# A minibinder for a cyanobacterial response regulator receiver protein

The target is a response regulator receiver protein from Cyanophyceae.

Target sequence: MASLPRLVLVVEDVMAEQKLMLALLQRSGYKAVGHGSAEAAWDWLGSYELPALVVADIGLPGESGLDLCRRIRAHPDWHDLPVVMCSCRDREADRFWAQKQGATDYLTKPYTPQQLLKVVQKYVT

Starting binder: QKSFSSNFSEDEEELIEAALEYALRMIKRVLDGAPGLSAKEKKRFYKRAEKRLKKLSSEVRSSTEEDALSEYLENIAEFTARYRKKIRKAAAAQ

This is the structural model for those sequences.
Amino acid sequence: MASLPRLVLVVEDVMAEQKLMLALLQRSGYKAVGHGSAEAAWDWLGSYELPALVVADIGLPGESGLDLCRRIRAHPDWHDLPVVMCSCRDREADRFWAQKQGATDYLTKPYTPQQLLKVVQKYVT
Amino acid sequence: QKSFSSNFSEDEEELIEAALEYALRMIKRVLDGAPGLSAKEKKRFYKRAEKRLKKLSSEVRSSTEEDALSEYLENIAEFTARYRKKIRKAAAAQ
């Protein structure tokens, strides 16, 4: 029995970290695409296929992952797109600030495969 | 020794290496944020973690167990989490 593809957009500038997340998602049956910057991810979001979820690192070079989240929330057609922020910052204030910027959820680094998939499963069916 | 030690595809080999690189980066980040440790102590912590993590990576590549990759990914993440706590405890004791 075939399922419809479930697409996750991963935004992470460190190649090893991007590859790890993409591979974990793909082995669990999700379709996944990665970009190394908020700018590239934004350009990609204007493509033919909208992802079911965005997982973005906060500490991106140039435009931050929080900046990307705010732009998504301001978009008339994408404002409800789930966005999970991923960061080494693990204080409650960091999670609260991300929530105030419109983030749907927060994944703290380092994460285990189980922790990643648990968060993703909340927003992708 | 030639490629006989690996039972994994190119994609799986890349995942094994990506997980190792990720773990080492996470160790470096906690060491960079540990002002209670000297530069020499930070180097010692890093080399010990590197040795252990590379051993895990080598062991998975030579394994014939069907769950080897999944267990490696969990084990490397678990080691990294525990070792980061060890570093923070050592830094706080200074």

All structures and binding effects described here come from computer modelling, not measurement.

## Binder helix 1 and its neighbours

The first variant, R25T in binder helix 1, leaves predicted binding unchanged. The arginine lies against target V14 and forms a salt bridge with target E17, whereas threonine only grazes them. Binder L73 and E74 pick up contacts with target P113 and T112, which may offset the loss. The starting design remains the baseline.

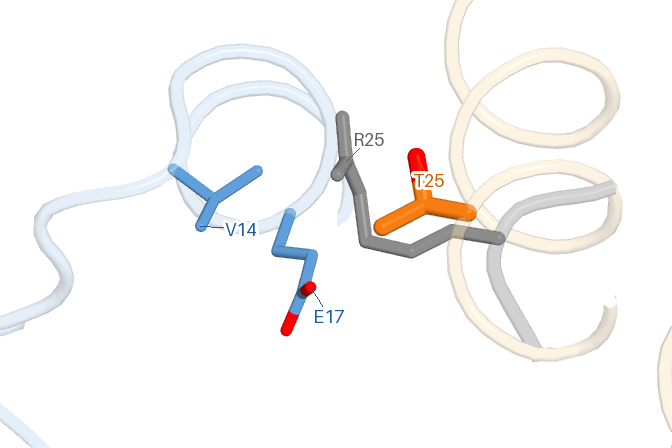
R25T beside target V14 and E17, with the old side chain in gray, the new one in orange and target residues in blue. Dashes in these pictures mark polar contacts in a single prediction; the text follows the consensus of the predictions, so the two can differ.

Combining R25H with A77I, in helix 3, is predicted to be tolerated. Histidine still reaches target V14 and E17, with a hydrogen bond in place of the salt bridge, and isoleucine rests on target T112 as alanine does. Neither is retained.

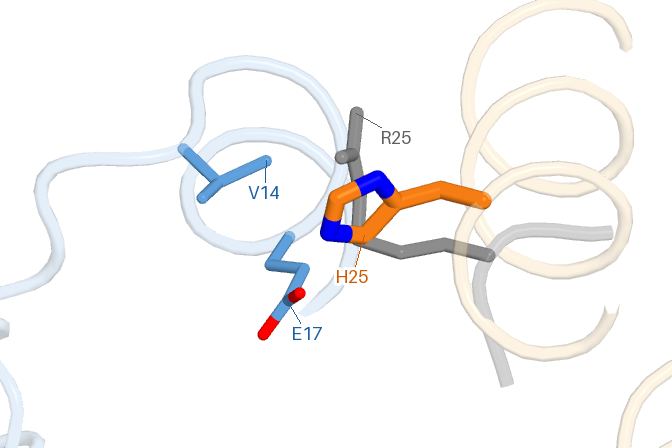
R25H with target V14 and E17.

With D11E, predicted binding is again unchanged. Neither acid makes a lasting contact with the target from this part of helix 1, and the baseline stands.

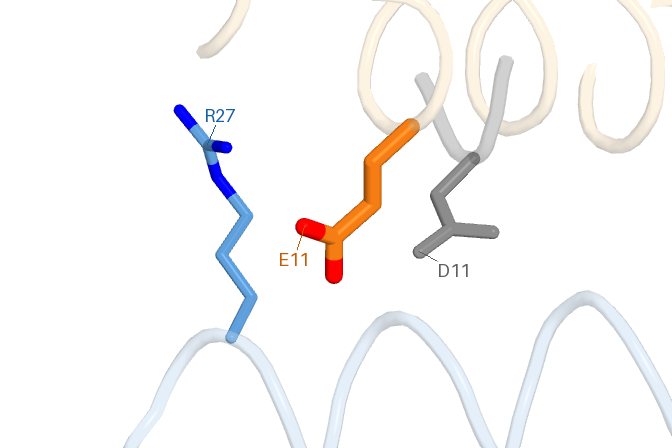
D11E with target R27.

L15W together with L69Q is predicted to impair binding. In the baseline, binder L15 sits against L20, A23 and R27 on a target helix, and L69, in helix 3, just brushes R27. The variant cannot be placed reliably on the target, so neither its contacts nor the replacement responsible can be identified.

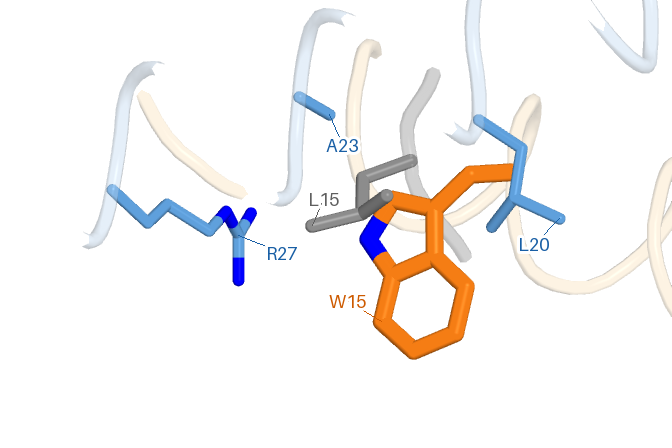
L15W with target L20, A23 and R27.

## Around the target's 109–112 loop

A81Q, in helix 3, greatly improves predicted binding. Alanine makes no steady contact, but glutamine reaches target P110, packs against it and hydrogen-bonds to its backbone and to target Q115. Binder E74 also gains a hydrogen bond to the backbone of target Q114. An amide can both donate and accept hydrogen bonds, which probably suits this junction of loop and helix. This variant becomes the baseline.

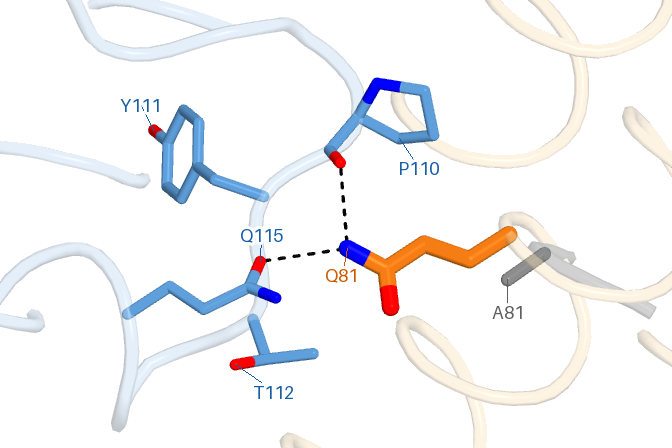
A81Q with target P110, Y111, T112 and Q115.

One helical turn away, A77E is predicted to be severely damaging. The alanine fits against target T112, and with glutamate the model finds no convincing arrangement of the complex. Since isoleucine was tolerated in the earlier pair, burying a charge seems a likelier problem than a modest increase in size.

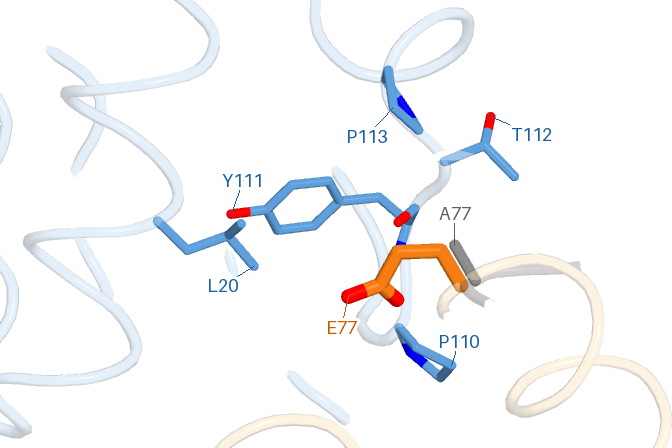
A77E with target L20, P110, Y111, T112 and P113.

## The flanks of the interface

L15I has no appreciable effect on predicted binding. Leucine touches target L20 and A23, while isoleucine keeps only A23. The exact shape of this aliphatic side chain appears to matter little, and leucine stays.

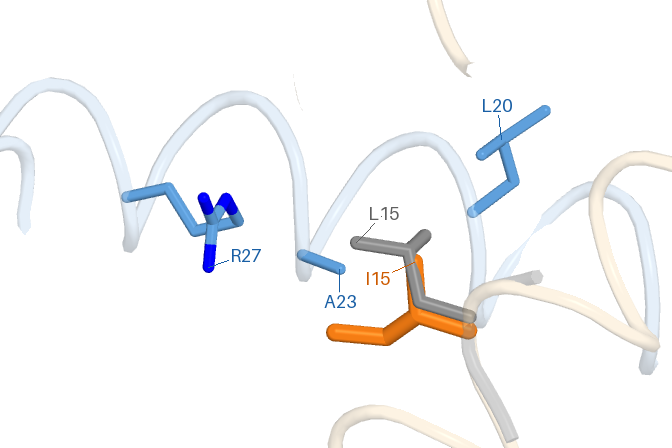
L15I with target L20, A23 and R27.

In helix 3, R84Q is predicted to be tolerated. Glutamine preserves the arginine's contact with target P110 but not its hydrogen bond to the backbone of target C88. Binder Q81 also stops packing on P110, and binder R88 loses its salt bridge to target D90. These contacts seem dispensable here, though the replacement is not adopted.

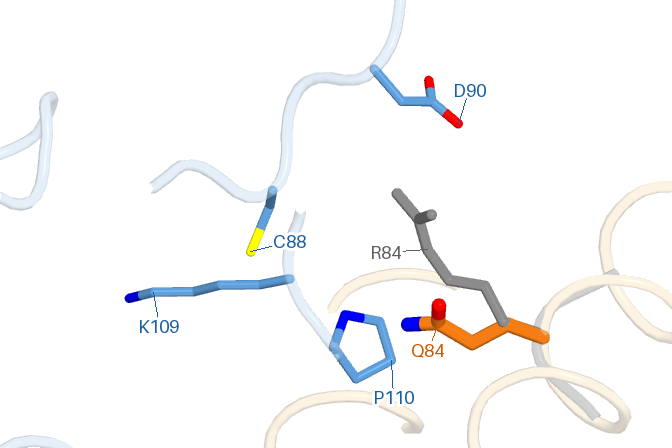
R84Q with target C88, D90, K109 and P110.

## Along binder helix 3

Predicted binding is sharply reduced by L73Y. Leucine only skims target L24 and P113, whereas tyrosine presses against both and against target L20. Meanwhile, binder Y22 loses its packing and backbone hydrogen bond with target Y111, and binder M26 leaves target P110. Fitting a hydroxyl-bearing ring into this nonpolar patch may pull helix 1 away from the loop.

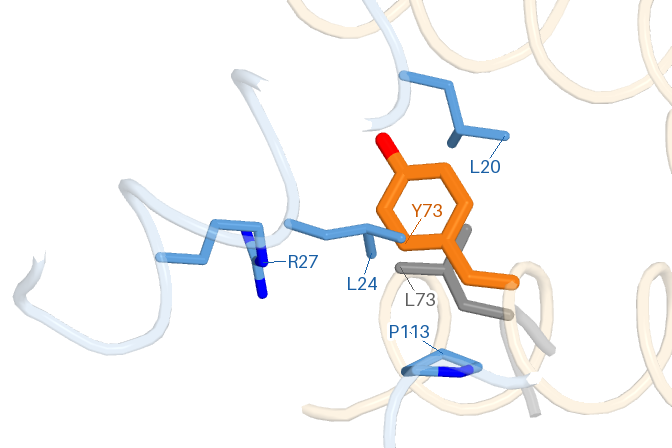
L73Y with target L20, L24, R27 and P113.

E78D is predicted to impair binding. Both acids make only marginal contact with target T112, and binder E14 even gains a salt bridge to target K19. The contacts do not explain the decline.

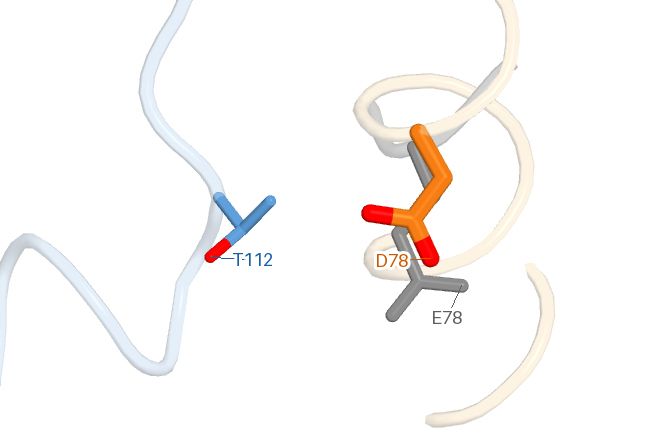
E78D with target T112.

At the same position, E78T leaves predicted binding as it is. Threonine also just grazes target T112, so the negative charge appears unnecessary. The baseline still carries only A81Q.

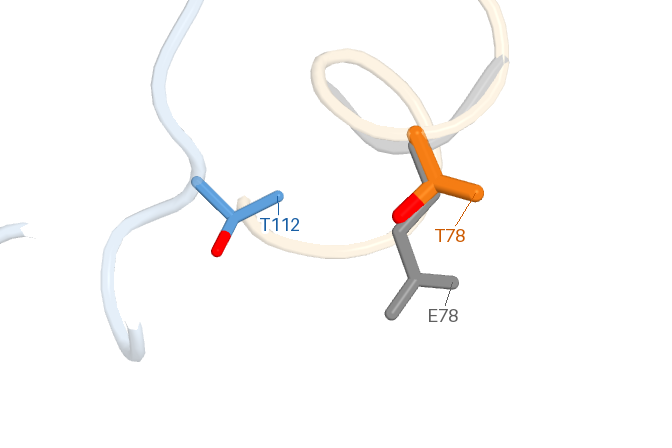
E78T with target T112.

## Between target L20 and the loop

Y22F, in helix 1, is predicted to be advantageous. Tyrosine lies among target E17, L20, P110 and Y111 and hydrogen-bonds to the Y111 backbone. Phenylalanine gives up that bond, keeps the packing and adds target K109. The site may prefer a wholly nonpolar ring, although other contacts shift too: binder E14 pairs with target K19 and binder A18 meets target A16, while the salt bridges from binder E12 to target R27 and binder R29 to target E17 disappear. Y22F joins the baseline.

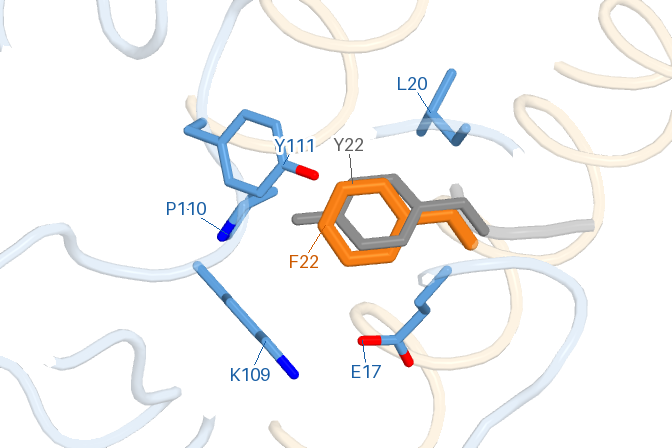
Y22F with target E17, L20, K109, P110 and Y111.

Pairing F22W with E78V reduces predicted binding. Tryptophan keeps target E17, L20 and P110 but loses K109 and Y111, and valine is as peripheral to target T112 as glutamate. Binder E74 also loses its hold on target P113 and Q114. The larger ring is a plausible cause, but the pair does not isolate it.

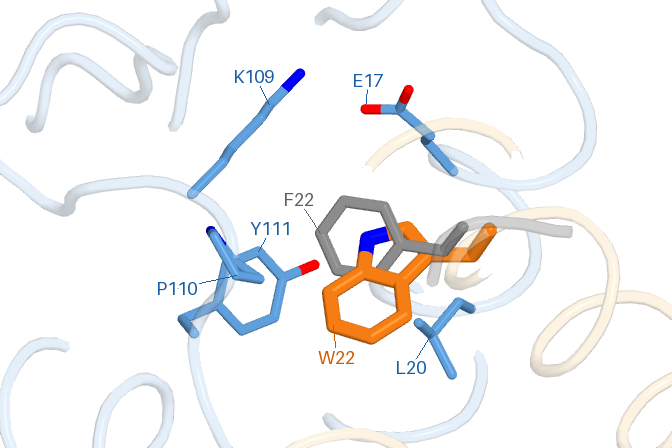
F22W with target E17, L20, K109, P110 and Y111.

L73F is predicted to be tolerated and is not carried forward. Phenylalanine turns the leucine's glancing contacts with target L20, L24 and P113 into close packing, and binder F22 keeps its loop contacts. This points to the hydroxyl, more than the ring, as tyrosine's problem, although the baseline has changed between the two variants.

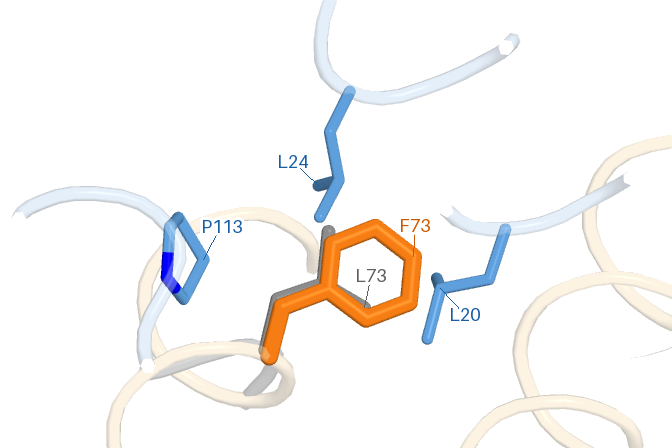
L73F with target L20, L24 and P113.

F22W combined with Q81L is predicted to impair binding severely. Tryptophan keeps the phenylalanine's contacts except for target K109. Leucine still touches target P110 but cannot hydrogen-bond to its backbone or to Q115, and binder E74 loses its bond to target Q114. The drop exceeds that of the other F22W variant, consistent with the glutamine's polar contacts being important.

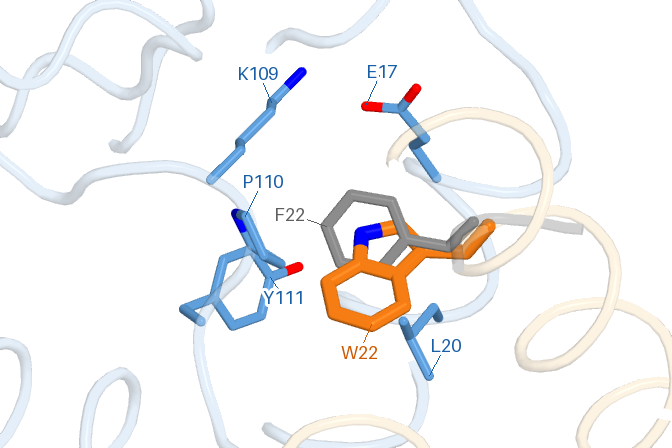
F22W with target E17, L20, K109, P110 and Y111.

## The target's C88 and Q114 edges

With R29Y and A49G together, predicted binding is improved. In helix 1, tyrosine takes over the arginine's contact with target C88, while position 49, in helix 2, has no steady target contact before or after. Removing a positive charge that lies near target K109 in the starting design might help, but the contacts offer no clear explanation and the replacements are not tested separately. Both enter the baseline.

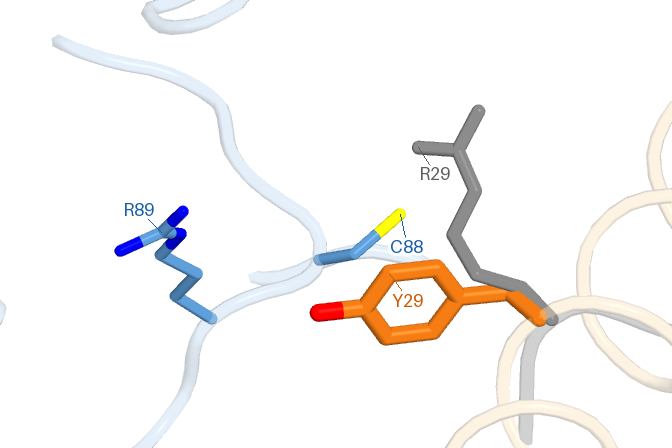
R29Y with target C88 and R89.

E74Q with A77W is predicted to be highly damaging. Binder E74 packs against target P113 and Q114 and hydrogen-bonds to the Q114 backbone, whereas glutamine hardly reaches Q114. Tryptophan extends beyond the alanine's contact with target T112 to L20 and Y111, bonding to the Y111 backbone. Yet binder T80 leaves target P110, and binder Q81 loses its hydrogen bonds. The bulky ring may wedge helix 3 off the loop, though E74Q could also contribute.

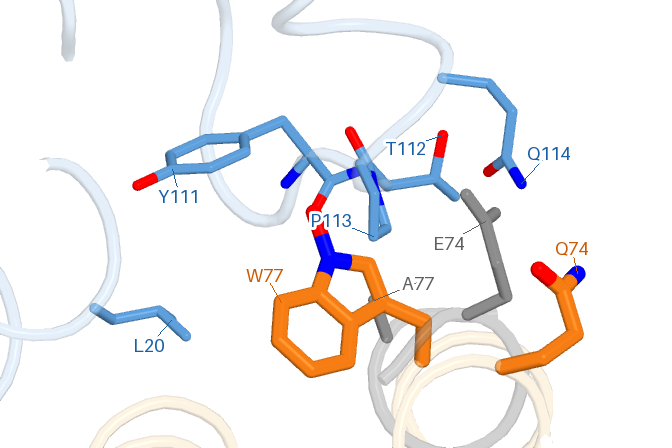
A77W and E74Q with target L20, Y111, T112, P113 and Q114.

## What the target wants

The best design carries Y22F, R29Y, A49G and A81Q. Its modelled interface is confident, and its predicted binding is greatly improved over the start.

Final binder: QKSFSSNFSEDEEELIEAALEFALRMIKYVLDGAPGLSAKEKKRFYKRGEKRLKKLSSEVRSSTEEDALSEYLENIAEFTQRYRKKIRKAAAAQ

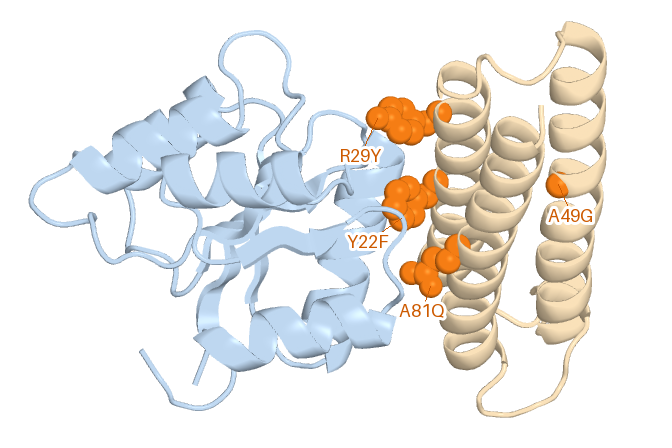
The final complex, with the target in pale blue, the binder in pale orange and side chains that differ from the start as orange spheres.

The predictions favor a binder that holds the target's 109–112 loop with helices 1 and 3. The clearest preferences are glutamine at binder position 81, hydrogen-bonding to the target's P110 backbone and Q115, and phenylalanine at 22, between target L20 and the loop. Position 77 suits a small or moderate nonpolar side chain against target T112, and 73 accepts leucine or phenylalanine. Binder E74 supports the interface at target P113 and Q114, as do M26 and T80 at P110. Tyrosine at binder 29, beside target C88, is favored only as tested, together with G49.

The edges are more forgiving: binder 15 takes leucine or isoleucine, and the arginines at 25 and 84 can be replaced with little predicted effect. The predictions argue against glutamate at 77, tyrosine at 73 and aspartate at 78. Tryptophan at 15, 22 or 77 and leucine at 81 also look risky, though each appears only in paired replacements. Above all, added packing is not predicted to pay when it comes at the expense of the hold on the target loop.